# Design review: a minibinder against a MoaD family protein

The target was a MoaD family protein from the TACK group.

Target sequence: MNISEGRLYEAMVEVRVYLTLREKLGWKSKTLSLGRNKVKFSELLDELKDLKGVLEDFGYENFMILLNGRNIRLLDWLDTEVEEGDSIDIFPPAGGG

Starting binder sequence: QSKLDILLDVFIKAADMSSDEAEKFRKKVKAAGPEGVLNLSLLLFQFNGDGLKEKLKEYLSDEDTNKIVDFIKENGKDEESAQKNTGEFIKILQ

Computed backbone of the complex, before any changes:
């Protein structure tokens, strides 16, 4: 049980999408409370089903996904742990190449 | 204004970032060190492509523009190549 009165820290994860992703999803950013200290990126996506669907349909590997500016390909990919206060930026592939 | 800042400005405009988004993105790229520079080069290749040269010429000499554009074109499609040559790119930006 987290008591919000005793904690004045930023306790949220921000997920921001760019470019054509904004058009596909109809939003620019979402802010999520994790409910616990850490979750996997894959588990975070369960809270953003529209985003999850787009990433699955087009293939996760085609997106650049940054956790605090670091590419998750260089971390643990979809198993990368996300903590409260983290920032995620997702860039789509360029148009069909 | 550094060359890295100019590249950030070019991408930030292409991505249509708000002022707040831009400020956060610049900090994240810079905090990631060489990896941030690598990620920016890949994004510039992907989203600015053939138009990058004209945009950079608004801010940079022809020599600096050509070096940056040549690097991005040679390495921007292949993450492994870009990662291998990131040190060279950092020198170009200094």
């Amino acid at each position: 049980m987290n008591i919000s009165e005793g904690r004045l820290y930023e306790a949220m994860v921000e997920v921001r999408v760019y470019l054509t992703l904004r058009e596909k999803l109809g939003w620019k950013s979402k802010t999520l409370s994790l409910g616990r200290n850490k979750v996997k990126f894959s588990e975070l996506l369960d809270e953003l089903k529209d985003l999850k669907g787009v990433l699955e349909d087009f293939g996760y590997e085609n997106f650049m996904i940054l956790l605090n500016g670091r590419n998750i390909r260089l971390l643990d990919w979809l198993d990368t742990e996300v903590e409260e206060g983290d920032s995620i930026d997702i860039f789509p592939p360029a148009g069909g190449g | 204004q550094s060359k890295l800042d100019i590249l950030l400005d070019v991408f930030i405009k292409a991505a249509d970032m708000s002022s707040d988004e831009a400020e956060k993105f610049r900090k994240k790229v810079k905090a990631a060190g060489p990896e941030g520079v690598l990620n920016l080069s890949l994004l510039l290749f992907q989203f600015n492509g053939d138009g990058l040269k004209e945009k950079l010429k608004e801010y940079l000499s022809d020599e600096d523009t050509n070096k940056i554009v040549d690097f991005i074109k040679e390495n921007g499609k292949d993450e492994e190549s870009a990662q291998k040559n990131t040190g060279e790119f950092i020198k170009i930006l200094q």

All structures and outcomes here were computational predictions, and none was confirmed by experiment.

## The target's loops at Leu19 and Pro92

The first design changed binder phenylalanine 47 to arginine. The ring had rested against the target's Leu19, Pro92, Pro93 and Ala94. The predicted affinity trailed that of the parent sequence. Arginine kept the Leu19 contact and hydrogen-bonded to the Pro92 backbone, but gave up the other packing, suggesting that this nonpolar patch suited a ring better than a charged chain.

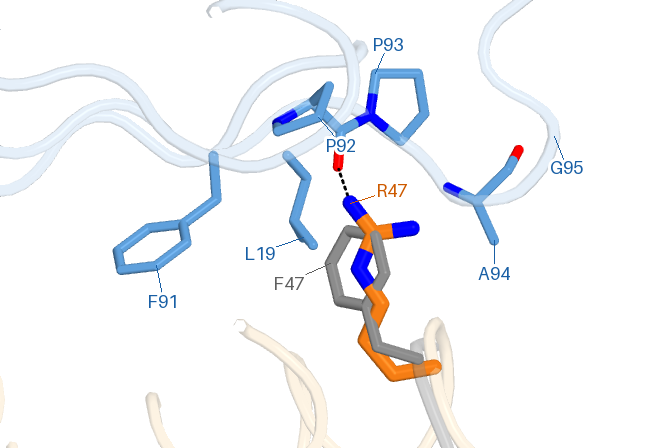
Phenylalanine 47 to arginine near target Leu19 and Pro92 to Ala94, with the old side chain gray, the new one orange and target residues blue. Throughout, dashed lines are the polar contacts of just the one model drawn; the text goes by what most predictions agree on, which may be fewer bonds.

Binder alanine 15, which only grazed target Leu19, was changed to valine. In this model, the mutation appeared to leave the binder worse at binding. Valine packed against Leu19 and Phe91, while binder Gln46 lost its packing on target Ala94. The added bulk may have nudged the binder out of position.

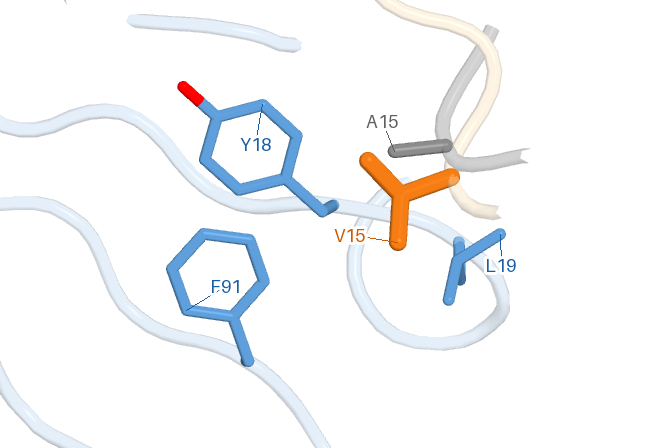
Alanine 15 to valine, with target Tyr18, Leu19 and Phe91.

## The target's Arg16, Tyr18 and Arg22

Binder glutamate 21 lay against target Arg16 and formed salt bridges with both Arg16 and Arg22. When it was changed to leucine, predicted affinity turned out far lower. The model could not place this binder reliably, plausibly because leucine offered the arginines no opposite charge.

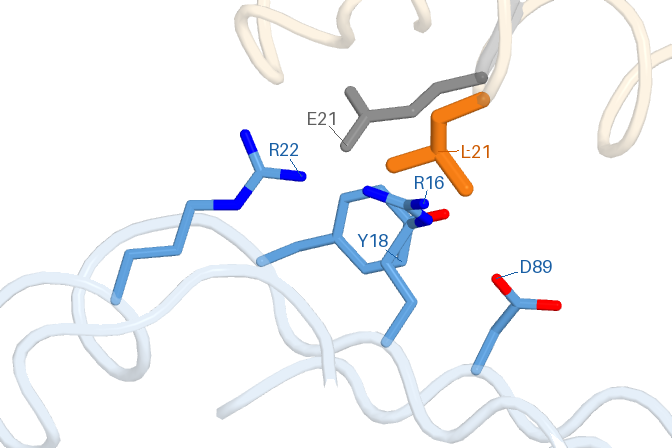
Glutamate 21 to leucine, laid onto the parent's pose, with target Arg16, Tyr18 and Arg22.

The next design changed the same arginine-bridging residue, glutamate 21, to aspartate. This variant was predicted to be a much weaker binder than the parent sequence. Aspartate held on to target Arg16 but lost Arg22. Charge alone was evidently insufficient, and glutamate's extra carbon probably supplied the necessary reach.

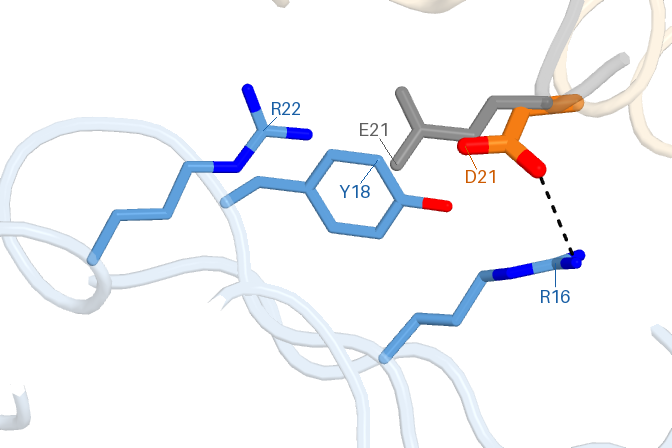
Glutamate 21 to aspartate, with target Arg16, Tyr18 and Arg22.

Binder methionine 17, a loop residue lying against target Tyr18 and Phe91, was changed to phenylalanine. This yielded a binder expected to grip much less firmly. The ring touched the same two residues, and small gains and losses elsewhere did not explain the drop. A rigid ring may have fitted the two aromatics less well than flexible methionine.

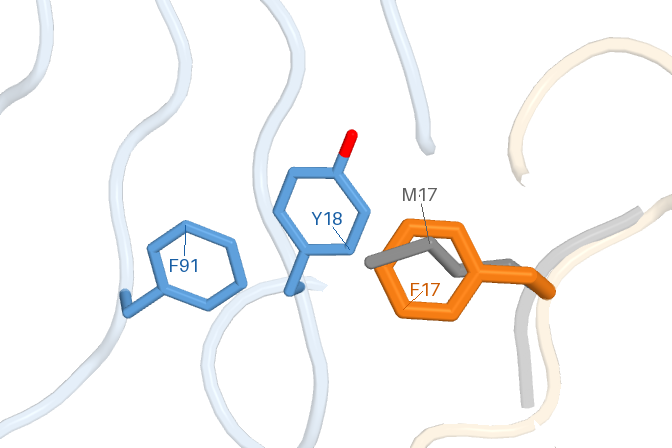
Methionine 17 to phenylalanine, with target Tyr18 and Phe91.

## The target's Met64 and Phe91 patch and its rim

Binder leucine 43, in the third helix, contacted target Met64 and Phe91. It was changed to tyrosine. The predicted outcome for engagement of the target was an improvement, and this design became the parent sequence.

Tyrosine kept both contacts, reached Ala94 and hydrogen-bonded to the Pro92 backbone. Binder Phe11 also gained target Met64, and binder Phe25 gained target Leu66 and Asp89, although binder Lys24 and Glu35 lost some contacts. The ring probably filled the nonpolar patch more fully while its hydroxyl found a backbone partner.

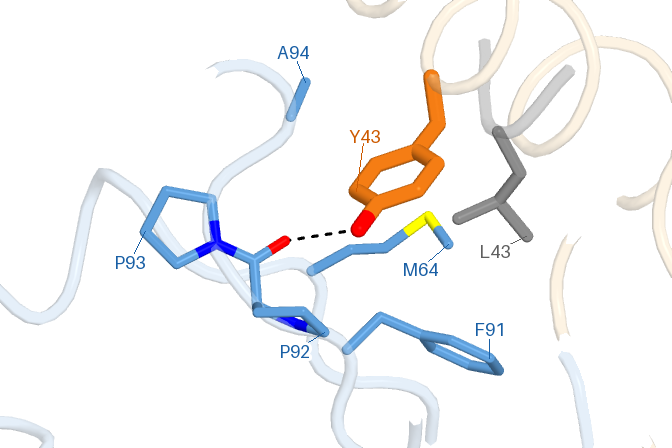
Leucine 43 to tyrosine, with target Met64, Phe91, Pro92 and Ala94.

Binder alanine 82, in the sixth helix, had no consistent contact with the target and was changed to phenylalanine. The computed affinity fell short of the parent's. The ring found no steady partner either, so the contacts left the loss unexplained.

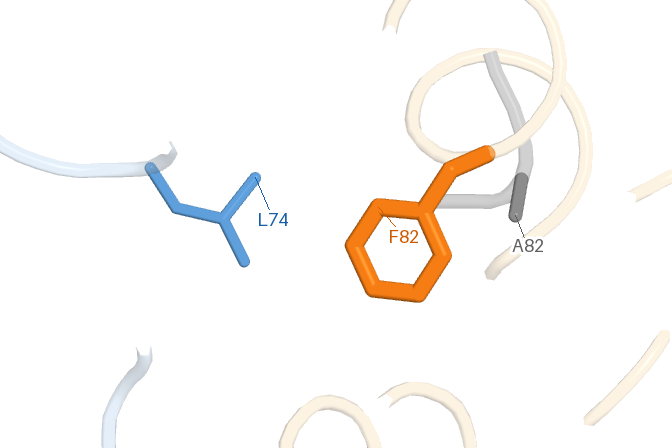
Alanine 82 to phenylalanine, with target Leu74.

Binder lysine 28 lay against target Asn68 and Ser87, hydrogen-bonding to Ser87 and forming a salt bridge with Asp89. In this model, changing it to arginine left the binder about as good at binding, and lysine was kept. Arginine preserved the packing and salt bridge without the hydrogen bond, apparently an adequate substitute.

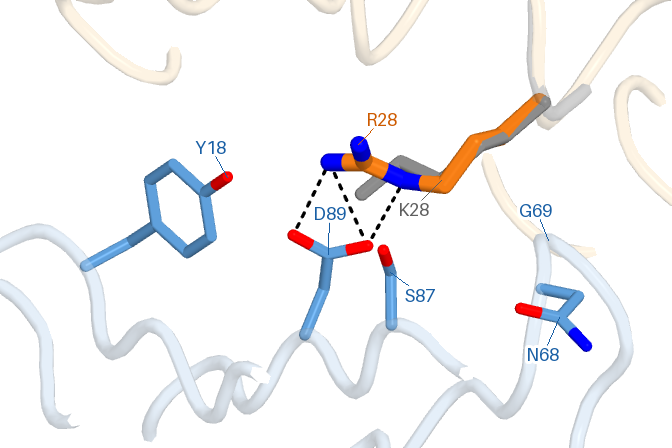
Lysine 28 to arginine, with target Asn68, Ser87 and Asp89.

Binder glutamine 46, by then only brushing target Ala94, was changed to methionine. Predicted affinity came out far lower. Methionine was just as marginal a contact. Elsewhere, binder Asn39 lost a hydrogen bond to target Asn71, while binder Ala15 and Glu79 gained packing. These shifts did not clearly account for so large a loss.

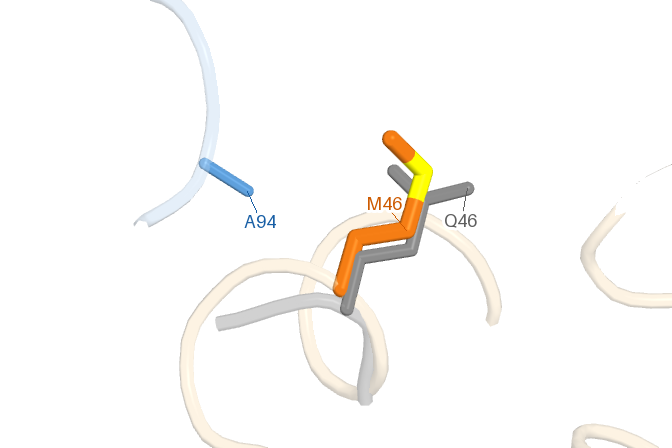
Glutamine 46 to methionine, with target Ala94.

Another design changed binder methionine 17, the partner of target Tyr18 and Phe91, to alanine. The variant was modelled as a far weaker binder than the parent sequence, and no dependable binding arrangement emerged. Alanine presumably left the aromatics uncovered. Together with the phenylalanine result, this suggested a need for both length and flexibility.

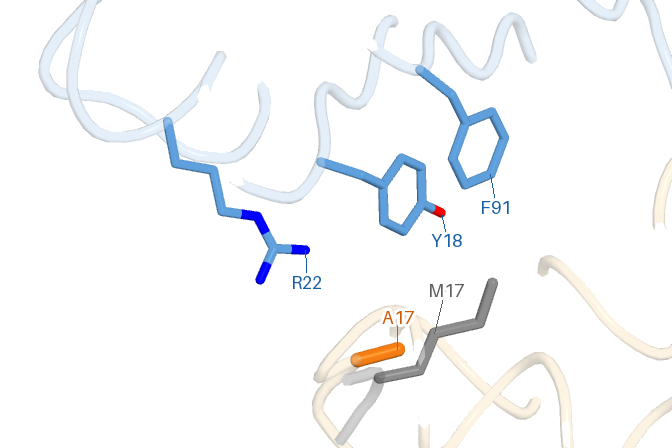
Methionine 17 to alanine, with target Tyr18, Arg22 and Phe91.

Changing binder leucine 40, which sat against target Met64, to methionine yielded a binder predicted to hold the target less firmly. Methionine made no lasting target contact. Binder Phe25 also lost target Asp89, though binder Phe47 picked up target Leu19. Leucine's compact, branched shape probably sat more steadily against Met64.

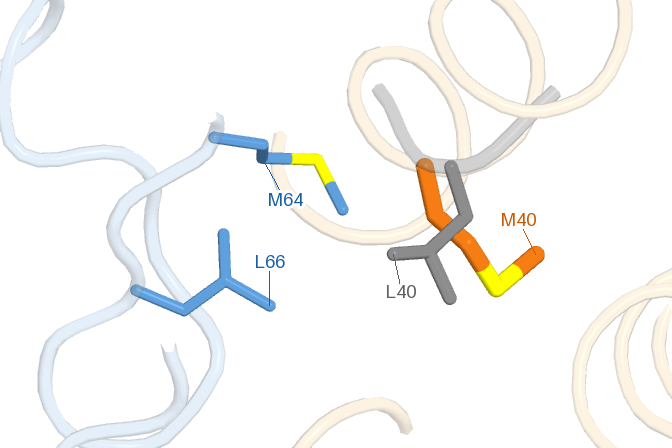
Leucine 40 to methionine, with target Met64 and Leu66.

Binder lysine 28, in contact with target Asn68, Ser87 and Asp89, was next changed to tryptophan. The computed outcome was a large loss in engagement. The model found no convincing placement for the binder, perhaps because the bulky ring could not be accommodated at this polar site.

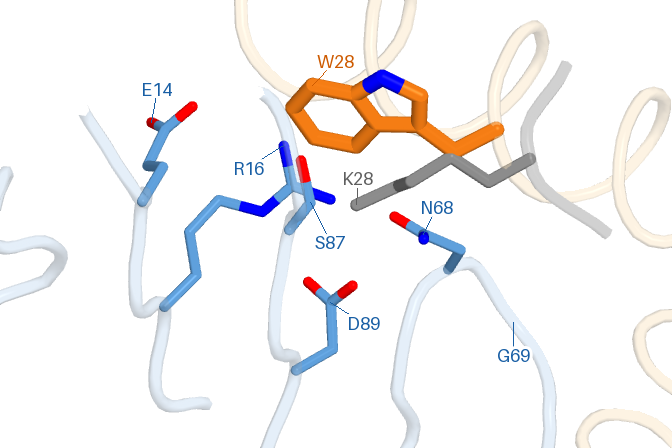
Lysine 28 to tryptophan, with target Asn68, Gly69, Ser87 and Asp89.

Binder phenylalanine 25 packed against target Leu66, Asp89 and Phe91, and was changed to leucine. The predicted affinity lagged far behind that of the parent sequence. Leucine lost Leu66 and scarcely reached the other two, while binder Tyr43 lost its packing on target Ala94. The smaller side chain likely left a gap in the core of the interface.

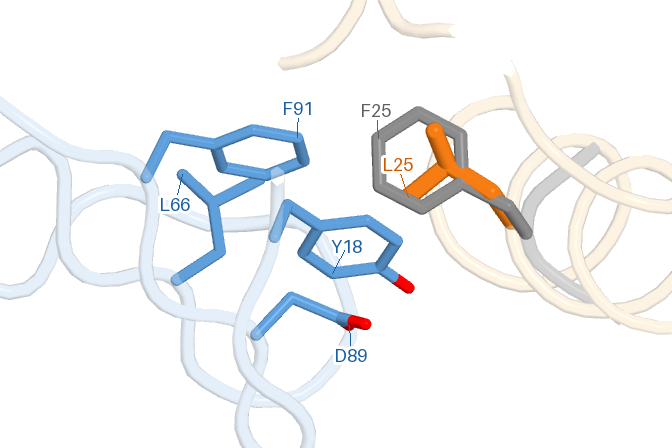
Phenylalanine 25 to leucine, with target Leu66, Asp89 and Phe91.

## The target's Asn71 to Leu74 stretch

Binder asparagine 39, which touched and hydrogen-bonded to target Asn71, was changed to serine. In this model, the mutation appeared to make the binder better at binding. It was carried forward alongside Tyr43 in the new parent sequence.

Serine only skimmed target Met64, Asn71 and Leu74, but binder Glu79 now hydrogen-bonded to Asn71 and packed against it and Arg73. The benefit was probably indirect, with the smaller residue making room for the sixth helix to engage.

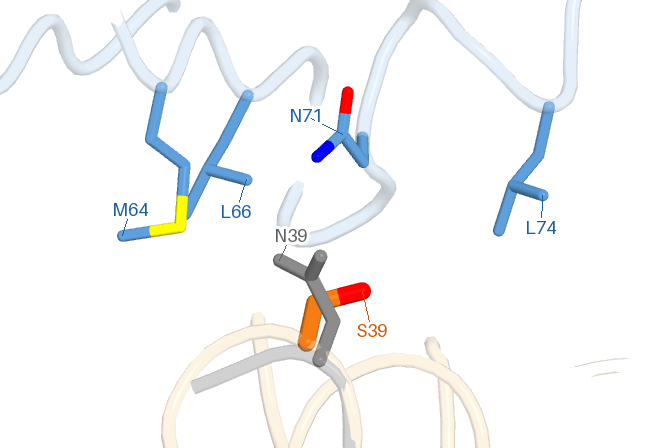
Asparagine 39 to serine, with target Met64, Asn71 and Leu74.

Binder glutamate 79 was then changed to histidine. It had hydrogen-bonded to target Asn71 and lain against Asn71, Arg73 and Leu74. Modelled affinity turned out much lower. Histidine retained only Arg73, suggesting that glutamate's reach and hydrogen bond mattered. Its negative charge may also have suited the nearby arginine.

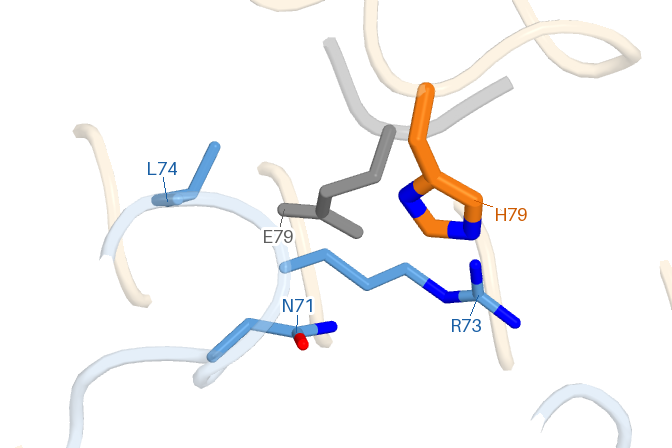
Glutamate 79 to histidine, with target Asn71, Arg73 and Leu74.

## The target's face from Asn68 to Phe91

In this parent, binder lysine 28 lay against target Asn68 and Ser87 and hydrogen-bonded to Asn68 and the Gly85 backbone. It was changed to glutamate. The variant was predicted to bind about as well as the parent sequence, which stayed unchanged. Glutamate kept the Asn68 packing, hydrogen-bonded to Ser87 and formed a salt bridge with target Arg16, but sat near the like-charged Asp89. With both charges nearby, attraction and repulsion may have balanced.

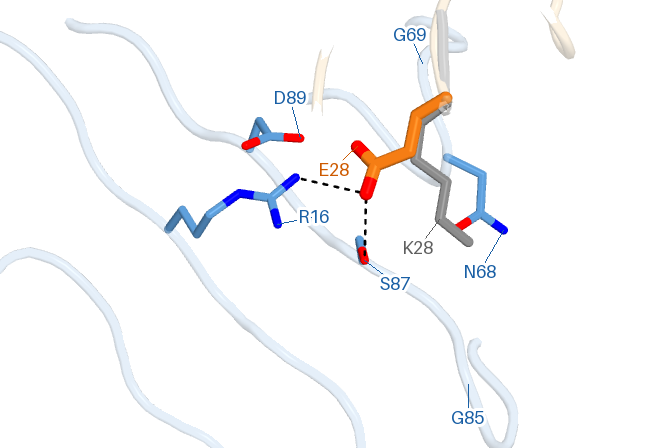
Lysine 28 to glutamate, with target Arg16, Asn68, Ser87 and Asp89.

Binder phenylalanine 11, resting on target Met64 and Phe91, was changed to methionine. This produced a binder expected to grip far less firmly. Methionine touched the same pair, but binder Phe25, Lys28 and Ala32 each lost a contact while Ala15, Glu35 and Leu38 each gained one. The rigid ring may have set how the helices sat on the target.

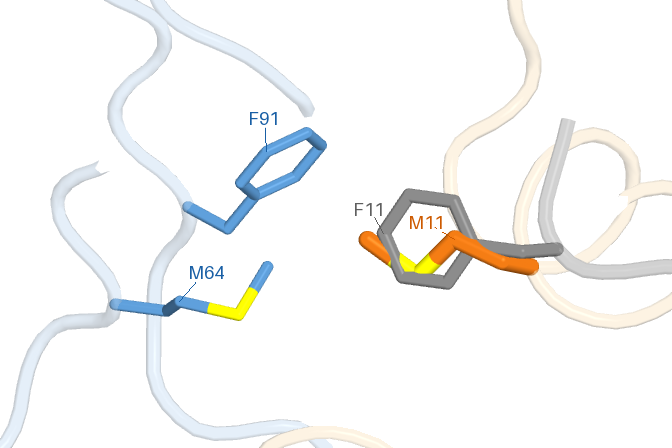
Phenylalanine 11 to methionine, with target Met64 and Phe91.

Binder lysine 28, with its contacts to target Asn68, Gly85 and Ser87, was changed to asparagine. The predicted outcome for engagement was essentially no change, and the mutation was not kept. Asparagine retained only the Asn68 packing, implying that lysine's charge and hydrogen bonds contributed little overall.

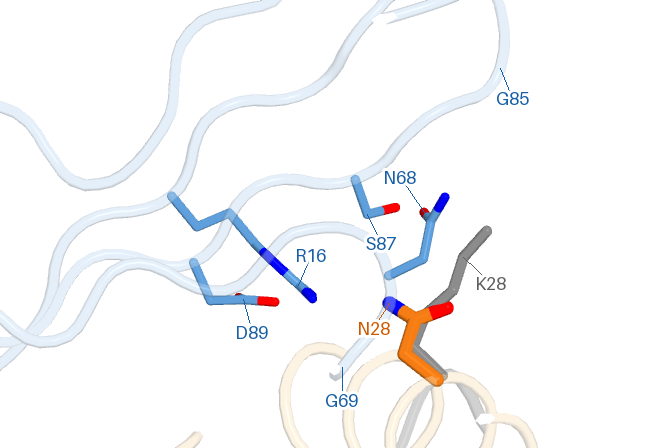
Lysine 28 to asparagine, with target Asn68, Gly85 and Ser87.

Binder lysine 28 to arginine was tried again, now with Ser39 present and the lysine hydrogen-bonded to target Asn68 and Gly85. The predicted affinity roughly equalled that of the parent sequence, so lysine stayed. Arginine packed against Asn68 and Ser87 and traded the hydrogen bonds for a salt bridge with Asp89. Different polar contacts seemed interchangeable here.

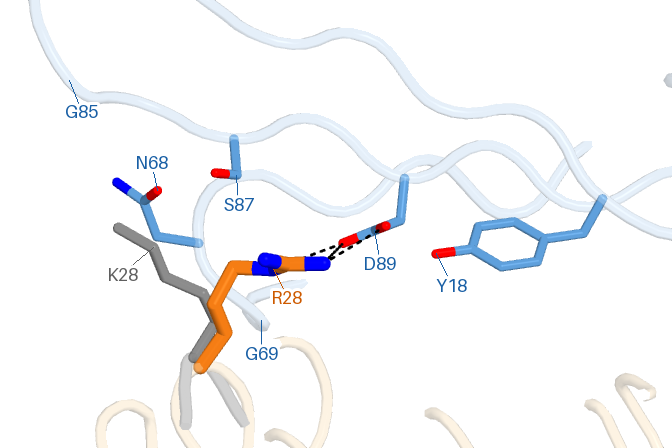
Lysine 28 to arginine in the Ser39 parent, with target Asn68, Gly85, Ser87 and Asp89.

## The interface as a whole

The best design carried two mutations, leucine 43 to tyrosine and asparagine 39 to serine. It was predicted to bind better than the starting binder, with a confidently modelled interface.

Final binder sequence: QSKLDILLDVFIKAADMSSDEAEKFRKKVKAAGPEGVLSLSLYLFQFNGDGLKEKLKEYLSDEDTNKIVDFIKENGKDEESAQKNTGEFIKILQ

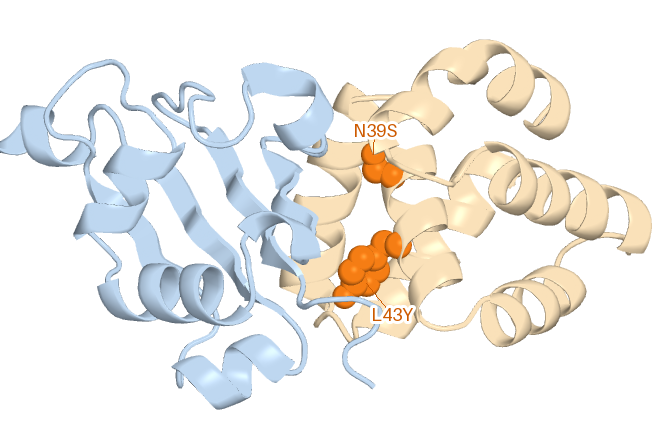
The final complex, with the target pale blue, the binder pale orange and the side chains that differ from the start as orange spheres.

The predictions favored a closely fitted nonpolar core over the target's Tyr18, Met64, Leu66 and Phe91. On the binder, this meant aromatic rings at Phe11 and Phe25, flexible Met17, branched Leu40, and Tyr43, which combined packing with a hydrogen bond to the target's Pro92 backbone. Binder Phe47 was preferred to arginine beside target Ala94.

Around that core, the predictions favored two binder glutamates: Glu21, long enough to reach target Arg22, and Glu79, engaging target Asn71, Arg73 and Leu74. A small serine at binder position 39 appeared to make room for the latter. Binder position 28 accepted positive, negative and neutral polar side chains, but not tryptophan.

The predictions argued against shortening Glu21 or removing its charge, shrinking Met17 or Phe25, stiffening Met17, and replacing Glu79 with histidine. They also disfavored methionine at binder positions 11, 40 and 46, and larger nonpolar residues at Ala15 and Ala82, even though those alanines made little or no contact with the target.